The target was a YlbF family regulator from Oscillospiraceae.

Target sequence: MQDIMDKAKELGIMIAESEEFKAFKLAEANQLDDKEAVELMMEYHTTREDLTKKASNPDITKEEFEVIQNDAKAAFEKIMANRSIAAYVDAQQNFSNLMSKINGILGYYVSGKDNEEGCTGSCSSCGGCHH

Starting nanobody, numbered sequentially along the chain: QVQLVESGGGLVQAGGSLRLSCTASGRTSSIILMAWFRQAPGKEREFLATVVLEYDRTYYMDSVKGRFTISRDKGKNTVYLQMDSLKPEDTAVYYCTALVQFPPDTLYWGQGTQVTVSS

Modelled complex:
């Protein structure tokens, strides 16, 4: 049976068995087993939320914005010093790269596979060509 | 997106106990941990305790270890904070949080519940 849903299941299984996904899930578990990493991540997310709120002020000055950028960089550098967090970020990026490649392949065939081009001449309105 | 609703706050005398609860709703399948923070007047938000949902692993900050206990209902997205031997210094707004796994990882916050410990 050649069902599009059967192929989607096969792809999902292959992704779940990939070295990238396994490494990502292992790094996640290792990070969550590291008390220091958990505490640093909780602090980091709180700091990022506060900085985002400050940066959304429509009256922000250039000086204030530069301070916010420097504080964001410092907060990230602090958590990256933890080996479990650094490994998690790296594994997450590797898995994200795999998914980006897969999405690129799918996008190529869905948007660029039409013999003429998806939106005929007009790059038509819907959706692409929504008028 | 995840919504969090806290309850159980109130006024209690020093030495007393309170039990806070927090229920998560919405897209809860990507929550990897739930946690409690507090913020006393004029102070920064303080992380207190967390439970990692997949493993039921708990972590406590030293300031509350031995007095506070985080727990949850298995199979539900509800966590509790049992607070014993309360001190006036524990007076704060207590927040439930949920860390959602998806790049970028996102921390969701409840509205908070006031806990006041009178001497």
């Amino acid at each position: 049976m050649q069902d599009i849903m059967d192929k989607a299941k096969e792809l999902g299984i292959m992704i779940a068995e990939s070295e990238e996904f396994k490494a990502f899930k292992l790094a996640e578990a290792n990070q969550l087993d590291d008390k220091e990493a958990v505490e640093l991540m909780m602090e980091y997310h709180t700091t990022r939320e506060d900085l985002t709120k400050k940066a959304s002020n429509p009256d922000i000055t250039k000086e204030e914005f530069e301070v916010i950028q420097n504080d964001a960089k410092a907060a990230f550098e602090k958590i990256m010093a933890n080996r479990s967090i650094a490994a998690y970020v790296d594994a997450q990026q590797n898995f994200s790269n795999l998914m980006s490649k897969i999405n690129g392949i799918l996008g190529y065939y869905v948007s660029g596979k039409d013999n003429e081009e998806g939106c005929t001449g007009s790059c038509s309105s819907c959706g692409g060509c929504h008028h | 997106q995840v919504q969090l609703v806290e309850s159980g706050g109130g006024l209690v005398q020093a030495g007393g106990s309170l039990r806070l609860s927090c229920t998560a709703s919405g897209r809860t399948s990507s929550i990897i941990l739930m946690a409690w923070f507090r913020q006393a007047p004029g102070k920064e938000r303080e992380f207190l305790a967390t439970v990692v949902l997949e493993y039921d692993r708990t972590y406590y900050m030293d300031s509350v270890k031995g007095r506070f206990t985080i727990s949850r209902d298995k199979g539900k997205n509800t966590v509790y904070l049992q607070m014993d031997s309360l001190k006036p210094e524990d007076t704060a707004v207590y927040y439930c949080t949920a860390l959602v796994q998806f790049p970028p990882d996102t921390l969701y916050w409840g509205q908070g519940t006031q806990v006041t410990v009178s001497s």

All structures and outcomes described here were predicted by computation, and none was measured.

The first mutant placed isoleucine in place of both Tyr59 (CDR2) and Thr106 (CDR3) of the binder. Tyr59 had hydrogen-bonded to the backbone of target Leu32 and rested against target Lys35 and Val38, whereas Thr106 had no lasting contact. Predicted binding was much weaker than for the starting design, which was kept. The mutant could not be placed reliably on the target, perhaps because isoleucine lacks tyrosine's ring and hydroxyl, although either substitution could have contributed.

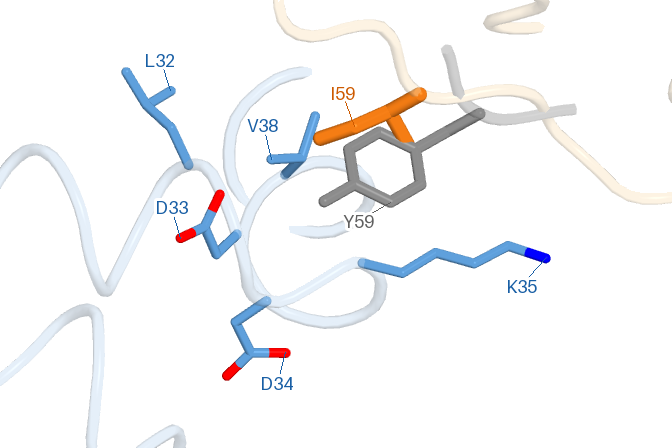
Isoleucine in place of binder Tyr59 near target Leu32, Lys35 and Val38, with the old side chain gray, the new one orange and target residues blue. The close-ups each come from a single predicted structure, whose polar contacts are dashed; the description keeps to bonds found in a majority of the models.

The second mutant had arginine in place of Gln101, a CDR3 residue that had hydrogen-bonded to target Glu28. Predicted affinity increased, and this became the best design so far. Arg101 lay against Glu28 and formed a salt bridge with it, an attraction that apparently outweighed the nearby positive charge of target Lys25.

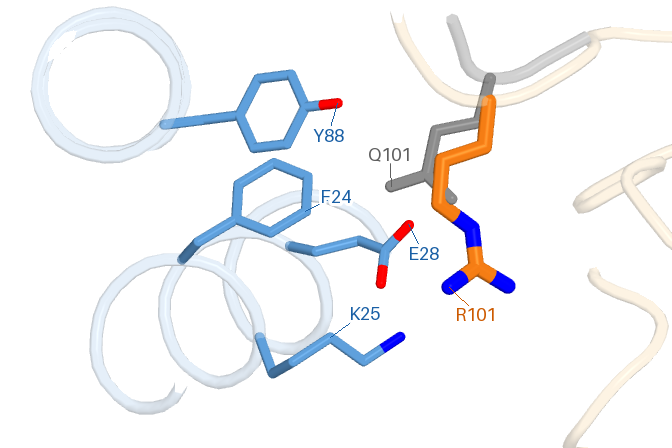
Arginine in place of binder Gln101, with target Phe24, Lys25 and Glu28.

Tyrosine in place of binder Arg101 was then combined with serine in place of Thr106. The arginine had paired with target Glu28, while the threonine had only grazed target His45. This mutant scored far below the best design so far. No dependable binding arrangement emerged; loss of the salt bridge was a plausible cause, though its effect was not isolated.

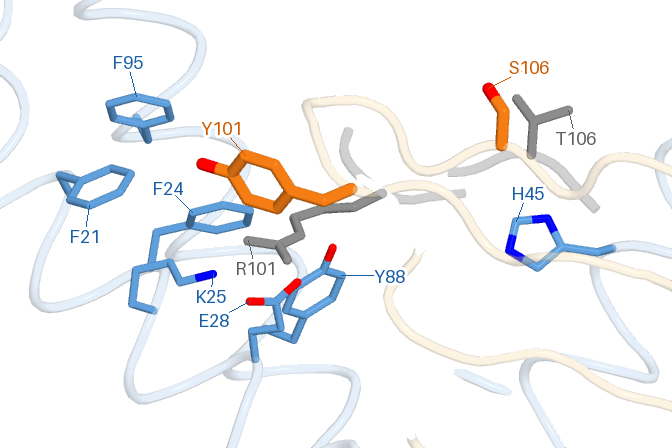
Tyrosine in place of binder Arg101 and serine in place of Thr106, with target Lys25, Glu28 and His45.

In CDR2, tryptophan was introduced in place of both Tyr55 and Tyr59. Tyr55 had brushed target Ala29, and Tyr59 had hydrogen-bonded to the backbone of target Leu32 and Asp33 while contacting Lys35 and Val38. The pair was predicted to weaken binding and was not retained. Trp55 met target Ala29 and Leu32, Trp59 lay against target Asp33, Lys35 and Val38, and binder Arg101 reached target Phe24. The added packing may have been poor compensation for the lost hydrogen bonds.

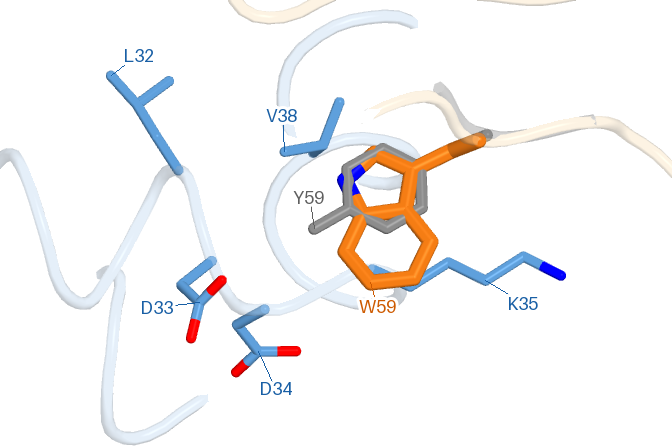
Tryptophan in place of binder Tyr59, with target Leu32, Asp33, Lys35 and Val38.

Another mutant carried glutamate in place of CDR3 Leu107, which had sat against target Met42 and His45. It was expected to be a much weaker binder than the best design so far. The nanobody shifted, and Glu107 formed a salt bridge with target Arg48 but lay near the similarly negative target Glu49. Contacts from binder Ile32, Phe47 and Asp105 to target Leu32, Glu39 and Tyr88, respectively, disappeared. A charge seemed ill suited to a position that had covered hydrophobic surface.

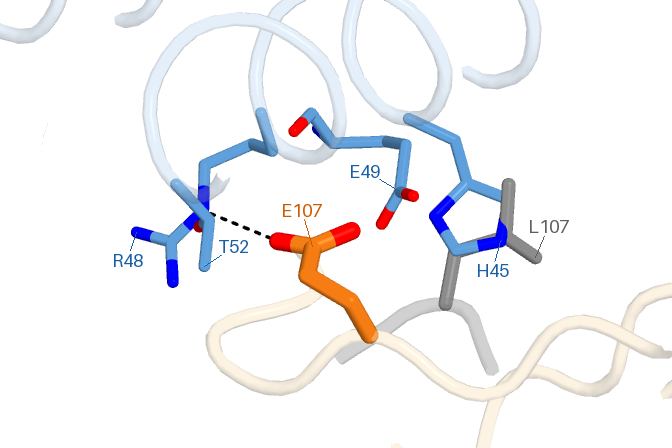
Glutamate in place of binder Leu107, with the old binder superimposed on the new pose near target His45, Arg48 and Glu49.

Methionine in place of Thr50 (CDR2) came together with leucine in place of Phe102 (CDR3). Thr50 had made marginal contact with target Val38, and Phe102 had no consistent partner. Predicted affinity decreased relative to the best design so far. Met50 pressed against Val38, Leu102 remained unengaged, and the binder moved. Its Glu54 paired with target Lys25 but approached target Glu28, its Tyr59 exchanged a hydrogen bond to the target Leu32 backbone for one to Glu39, and its Ile32 and Phe47 lost contacts. The longer methionine may have pushed the interface out of register.

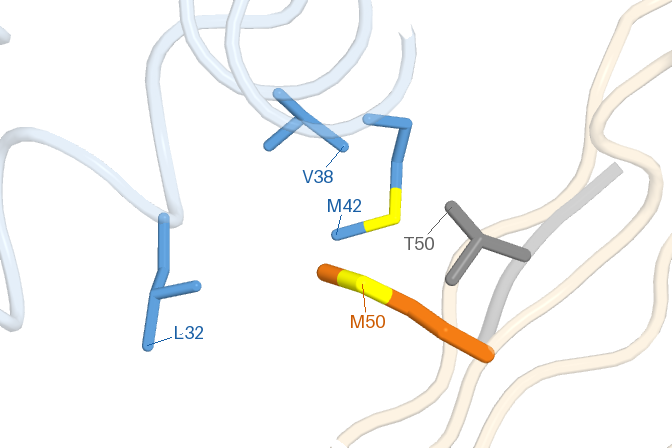
Methionine in place of binder Thr50, with target Leu32, Val38 and Met42.

Next came phenylalanine in place of Leu33, a CDR1 residue in contact with target Met42. Predicted binding was far weaker, so the leucine stayed. Without a reliable model of the complex there were no new contacts to interpret, but a rigid aromatic ring may have been too bulky here.

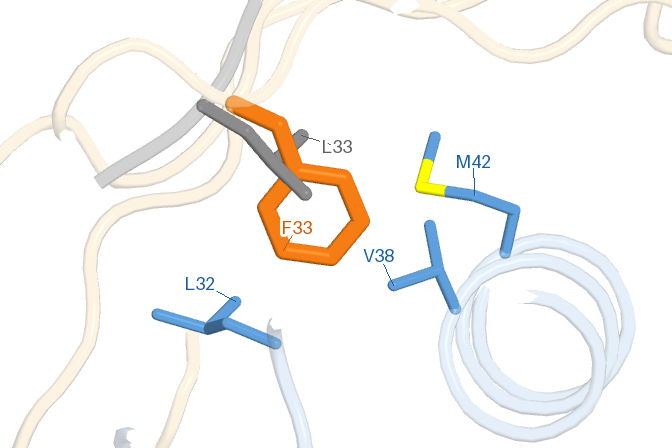
Phenylalanine in place of binder Leu33, with target Leu32, Val38 and Met42.

Leucine in place of binder Phe102 was then paired with isoleucine in place of Thr106. Of the old residues, only Thr106 had touched the target, lightly, at His45. Predicted affinity was essentially unchanged, and neither substitution was carried forward. Neither new side chain held a contact, and binder Ile32 parted from target Leu32. This tolerance suggested that Ile59 and Met50 had been the costly members of the earlier pairs.

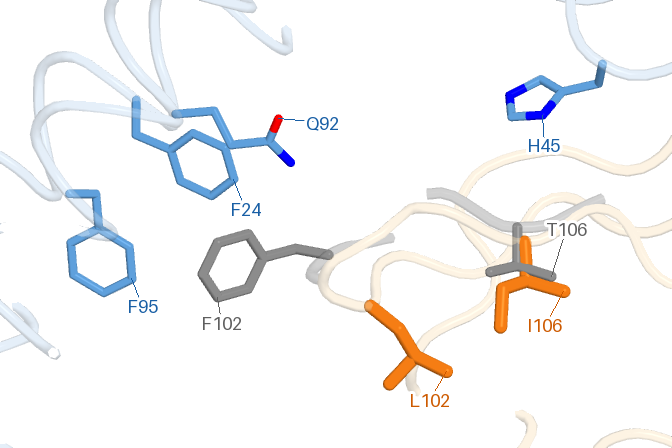
Leucine in place of binder Phe102 and isoleucine in place of Thr106, with target Phe24, His45 and Gln92.

The following mutant had leucine in place of Ile32 (CDR1) and isoleucine in place of Val52 (CDR2), both of which had leaned on target Leu32. It scored above the best design so far and succeeded it, retaining Arg101. Binder Leu32 now contacted target Glu28, Ile52 stayed against target Leu32, and binder Leu99 gained contact with target Met42. Together, these modest changes in hydrophobic shape probably gave a closer fit.

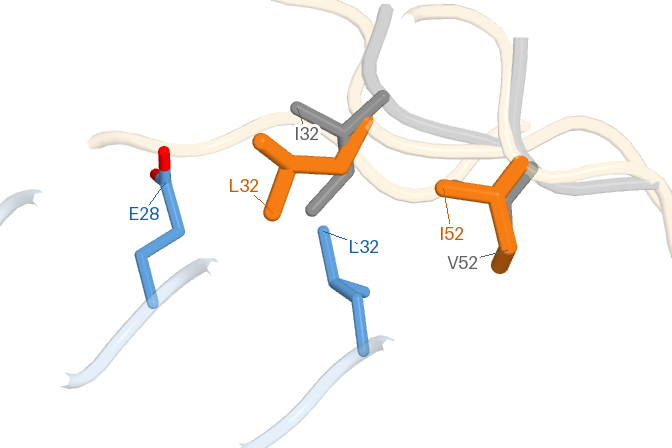
Leucine in place of binder Ile32 and isoleucine in place of Val52, with target Glu28 and Leu32.

Histidine in place of Arg57 (CDR2) was tested with isoleucine in place of Asp105 (CDR3). Arg57 had formed a salt bridge with target Asp33, and Asp105 had hydrogen-bonded to target Tyr88 and Gln92. The result was expected to be a weaker binder and was set aside. His57 scarcely reached Asp33, and Ile105 kept only nonpolar contact with Tyr88. Although CDR3 gained contacts with target Phe24, Glu28 and Gln92, its Leu99 left target Met42 and His45. The lost polar interactions were a likely, if unseparated, cause.

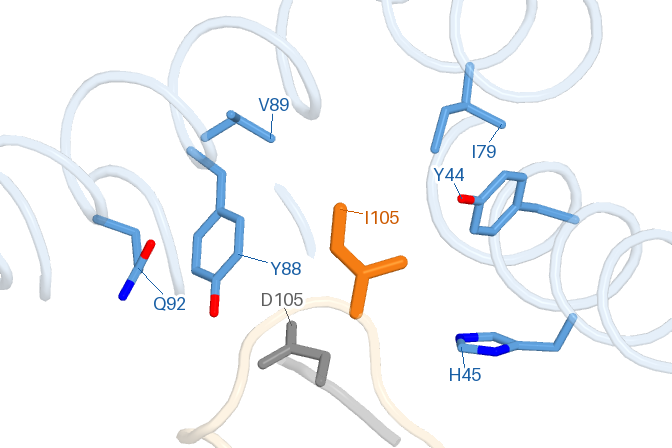
Isoleucine in place of binder Asp105, with target His45, Tyr88 and Gln92.

Proline in place of binder Asp105 altered the same partner of target Tyr88 and Gln92, this time alone. The mutant scored about level with the best design so far, which was kept. Pro105 only skimmed target His45 and Tyr88, while binder Arg101 gained packing against target Glu28 and binder Leu99 lost target Met42. The aspartate's hydrogen bonds thus appeared dispensable, pointing tentatively to His57 as the preceding mutant's liability.

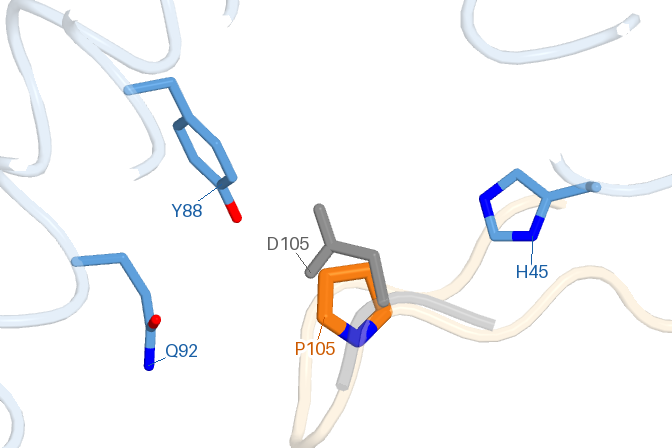
Proline in place of binder Asp105, with target His45, Tyr88 and Gln92.

Also in CDR3, leucine was put in place of Pro103, which by then had no persistent target contact. Predicted binding remained much the same, and the proline was retained. Leu103 reached target Gln92 and Ser96, but a hydrophobic side chain presumably gained little against these polar residues.

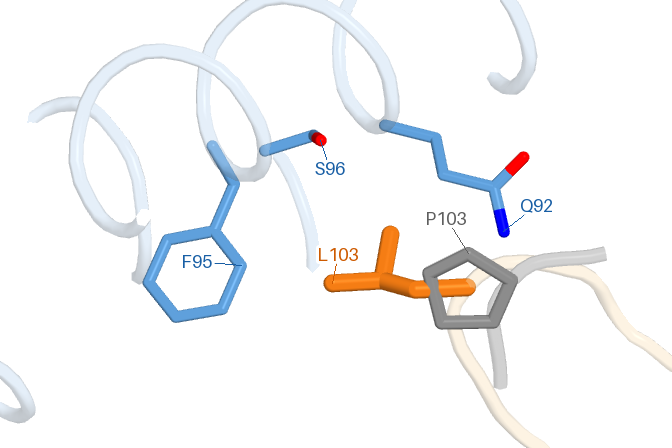
Leucine in place of binder Pro103, with target Gln92, Phe95 and Ser96.

Asparagine in place of binder Tyr59 was accompanied by proline in place of Thr106. The tyrosine had bonded to the target backbone at Leu32 and Asp33 and covered Lys35 and Val38; the threonine had just reached target His45. Predicted affinity decreased sharply from that of the best design so far, and the binder's placement became uncertain. Asparagine was probably too short to stand in for tyrosine, although proline may also have distorted CDR3.

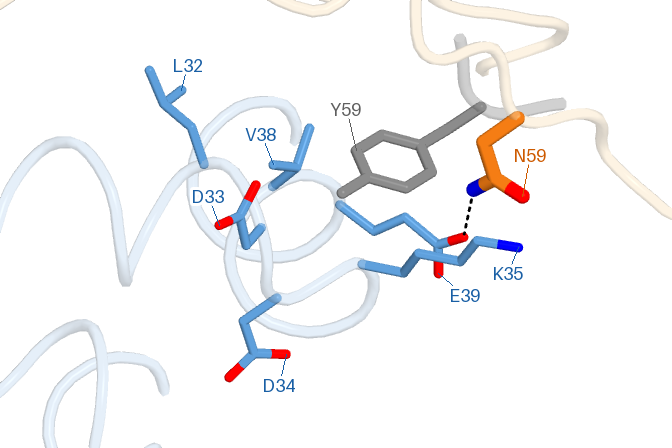
Asparagine in place of binder Tyr59, with target Leu32, Asp33, Lys35 and Val38.

A further mutant combined asparagine in place of binder Tyr55, which had lightly touched target Ala29, with glycine in place of Phe102, which had lacked a stable partner. These substitutions were predicted to strengthen binding, and both joined the best design so far. Asn55 made no regular contact and Gly102 only grazed target Gln92, so the contacts did not explain the gain. Removing little-used aromatic rings may have let the loops settle more easily.

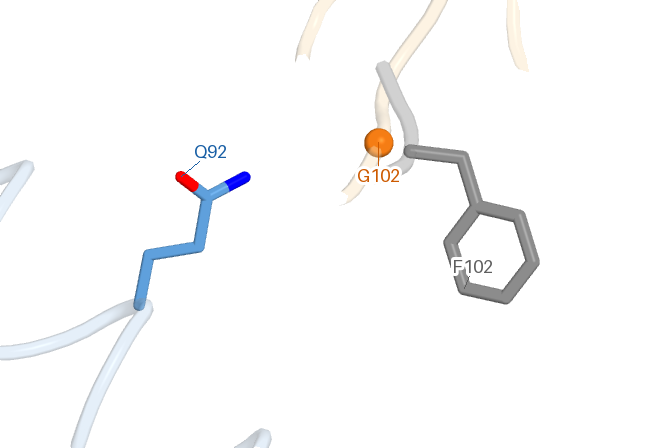
Glycine in place of binder Phe102, with target Gln92.

Tyrosine was then put in place of binder Leu33, which still rested on target Met42. The mutant scored far below the best design so far. Tyr33 contacted target Leu32 and Met42, and binder Ala35 also reached Met42, while binder Asp105 lost its hydrogen bond to target Gln92. These contacts hardly accounted for so large a decline, but the similar outcome with phenylalanine suggested that the site accommodated aromatic rings poorly.

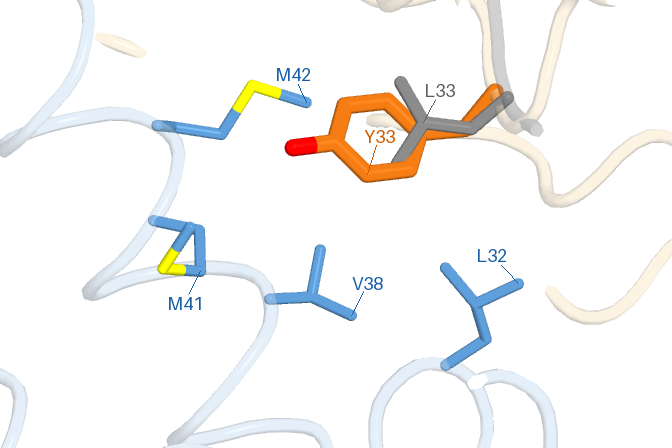
Tyrosine in place of binder Leu33, with target Leu32, Val38 and Met42.

The best design overall carried Leu32, Ile52, Asn55, Arg101 and Gly102, and was expected to be a much stronger binder than the starting nanobody, with a confidently modelled interface.

Its sequence was: QVQLVESGGGLVQAGGSLRLSCTASGRTSSILLMAWFRQAPGKEREFLATVILENDRTYYMDSVKGRFTISRDKGKNTVYLQMDSLKPEDTAVYYCTALVRGPPDTLYWGQGTQVTVSS

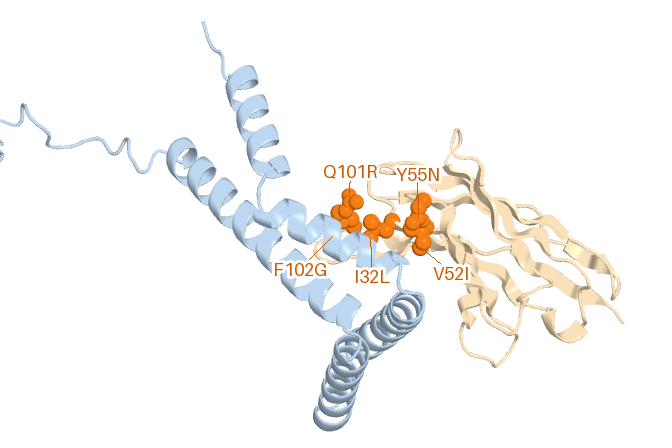
The whole final complex, with the target pale blue, the binder pale orange and side chains that differ from the start as orange spheres.

Taken together, the predictions favored a hydrophobic center, with binder Leu33, Phe37, Phe47 and Leu107 around target Met42, and binder Leu99 against target His45. Aliphatic side chains at binder positions 32 and 52 covered target Leu32, with leucine and isoleucine preferred as a pair. Tyrosine appeared best at binder position 59, offering a ring to target Lys35 and Val38 and a hydroxyl to the neighboring backbone. Around this center, binder Arg101, Arg57 and Arg45 met target Glu28, Asp33 and Glu49, respectively, although only Arg101 was tested alone. Binder positions 102, 103, 105 and 106 tolerated some variation, and smaller residues at 55 and 102 were favored together. The predictions argued against aromatic rings at binder position 33, a negative charge at 107 and, less certainly, extra bulk at 50 or the replacement of Tyr59, Arg57 or Arg101.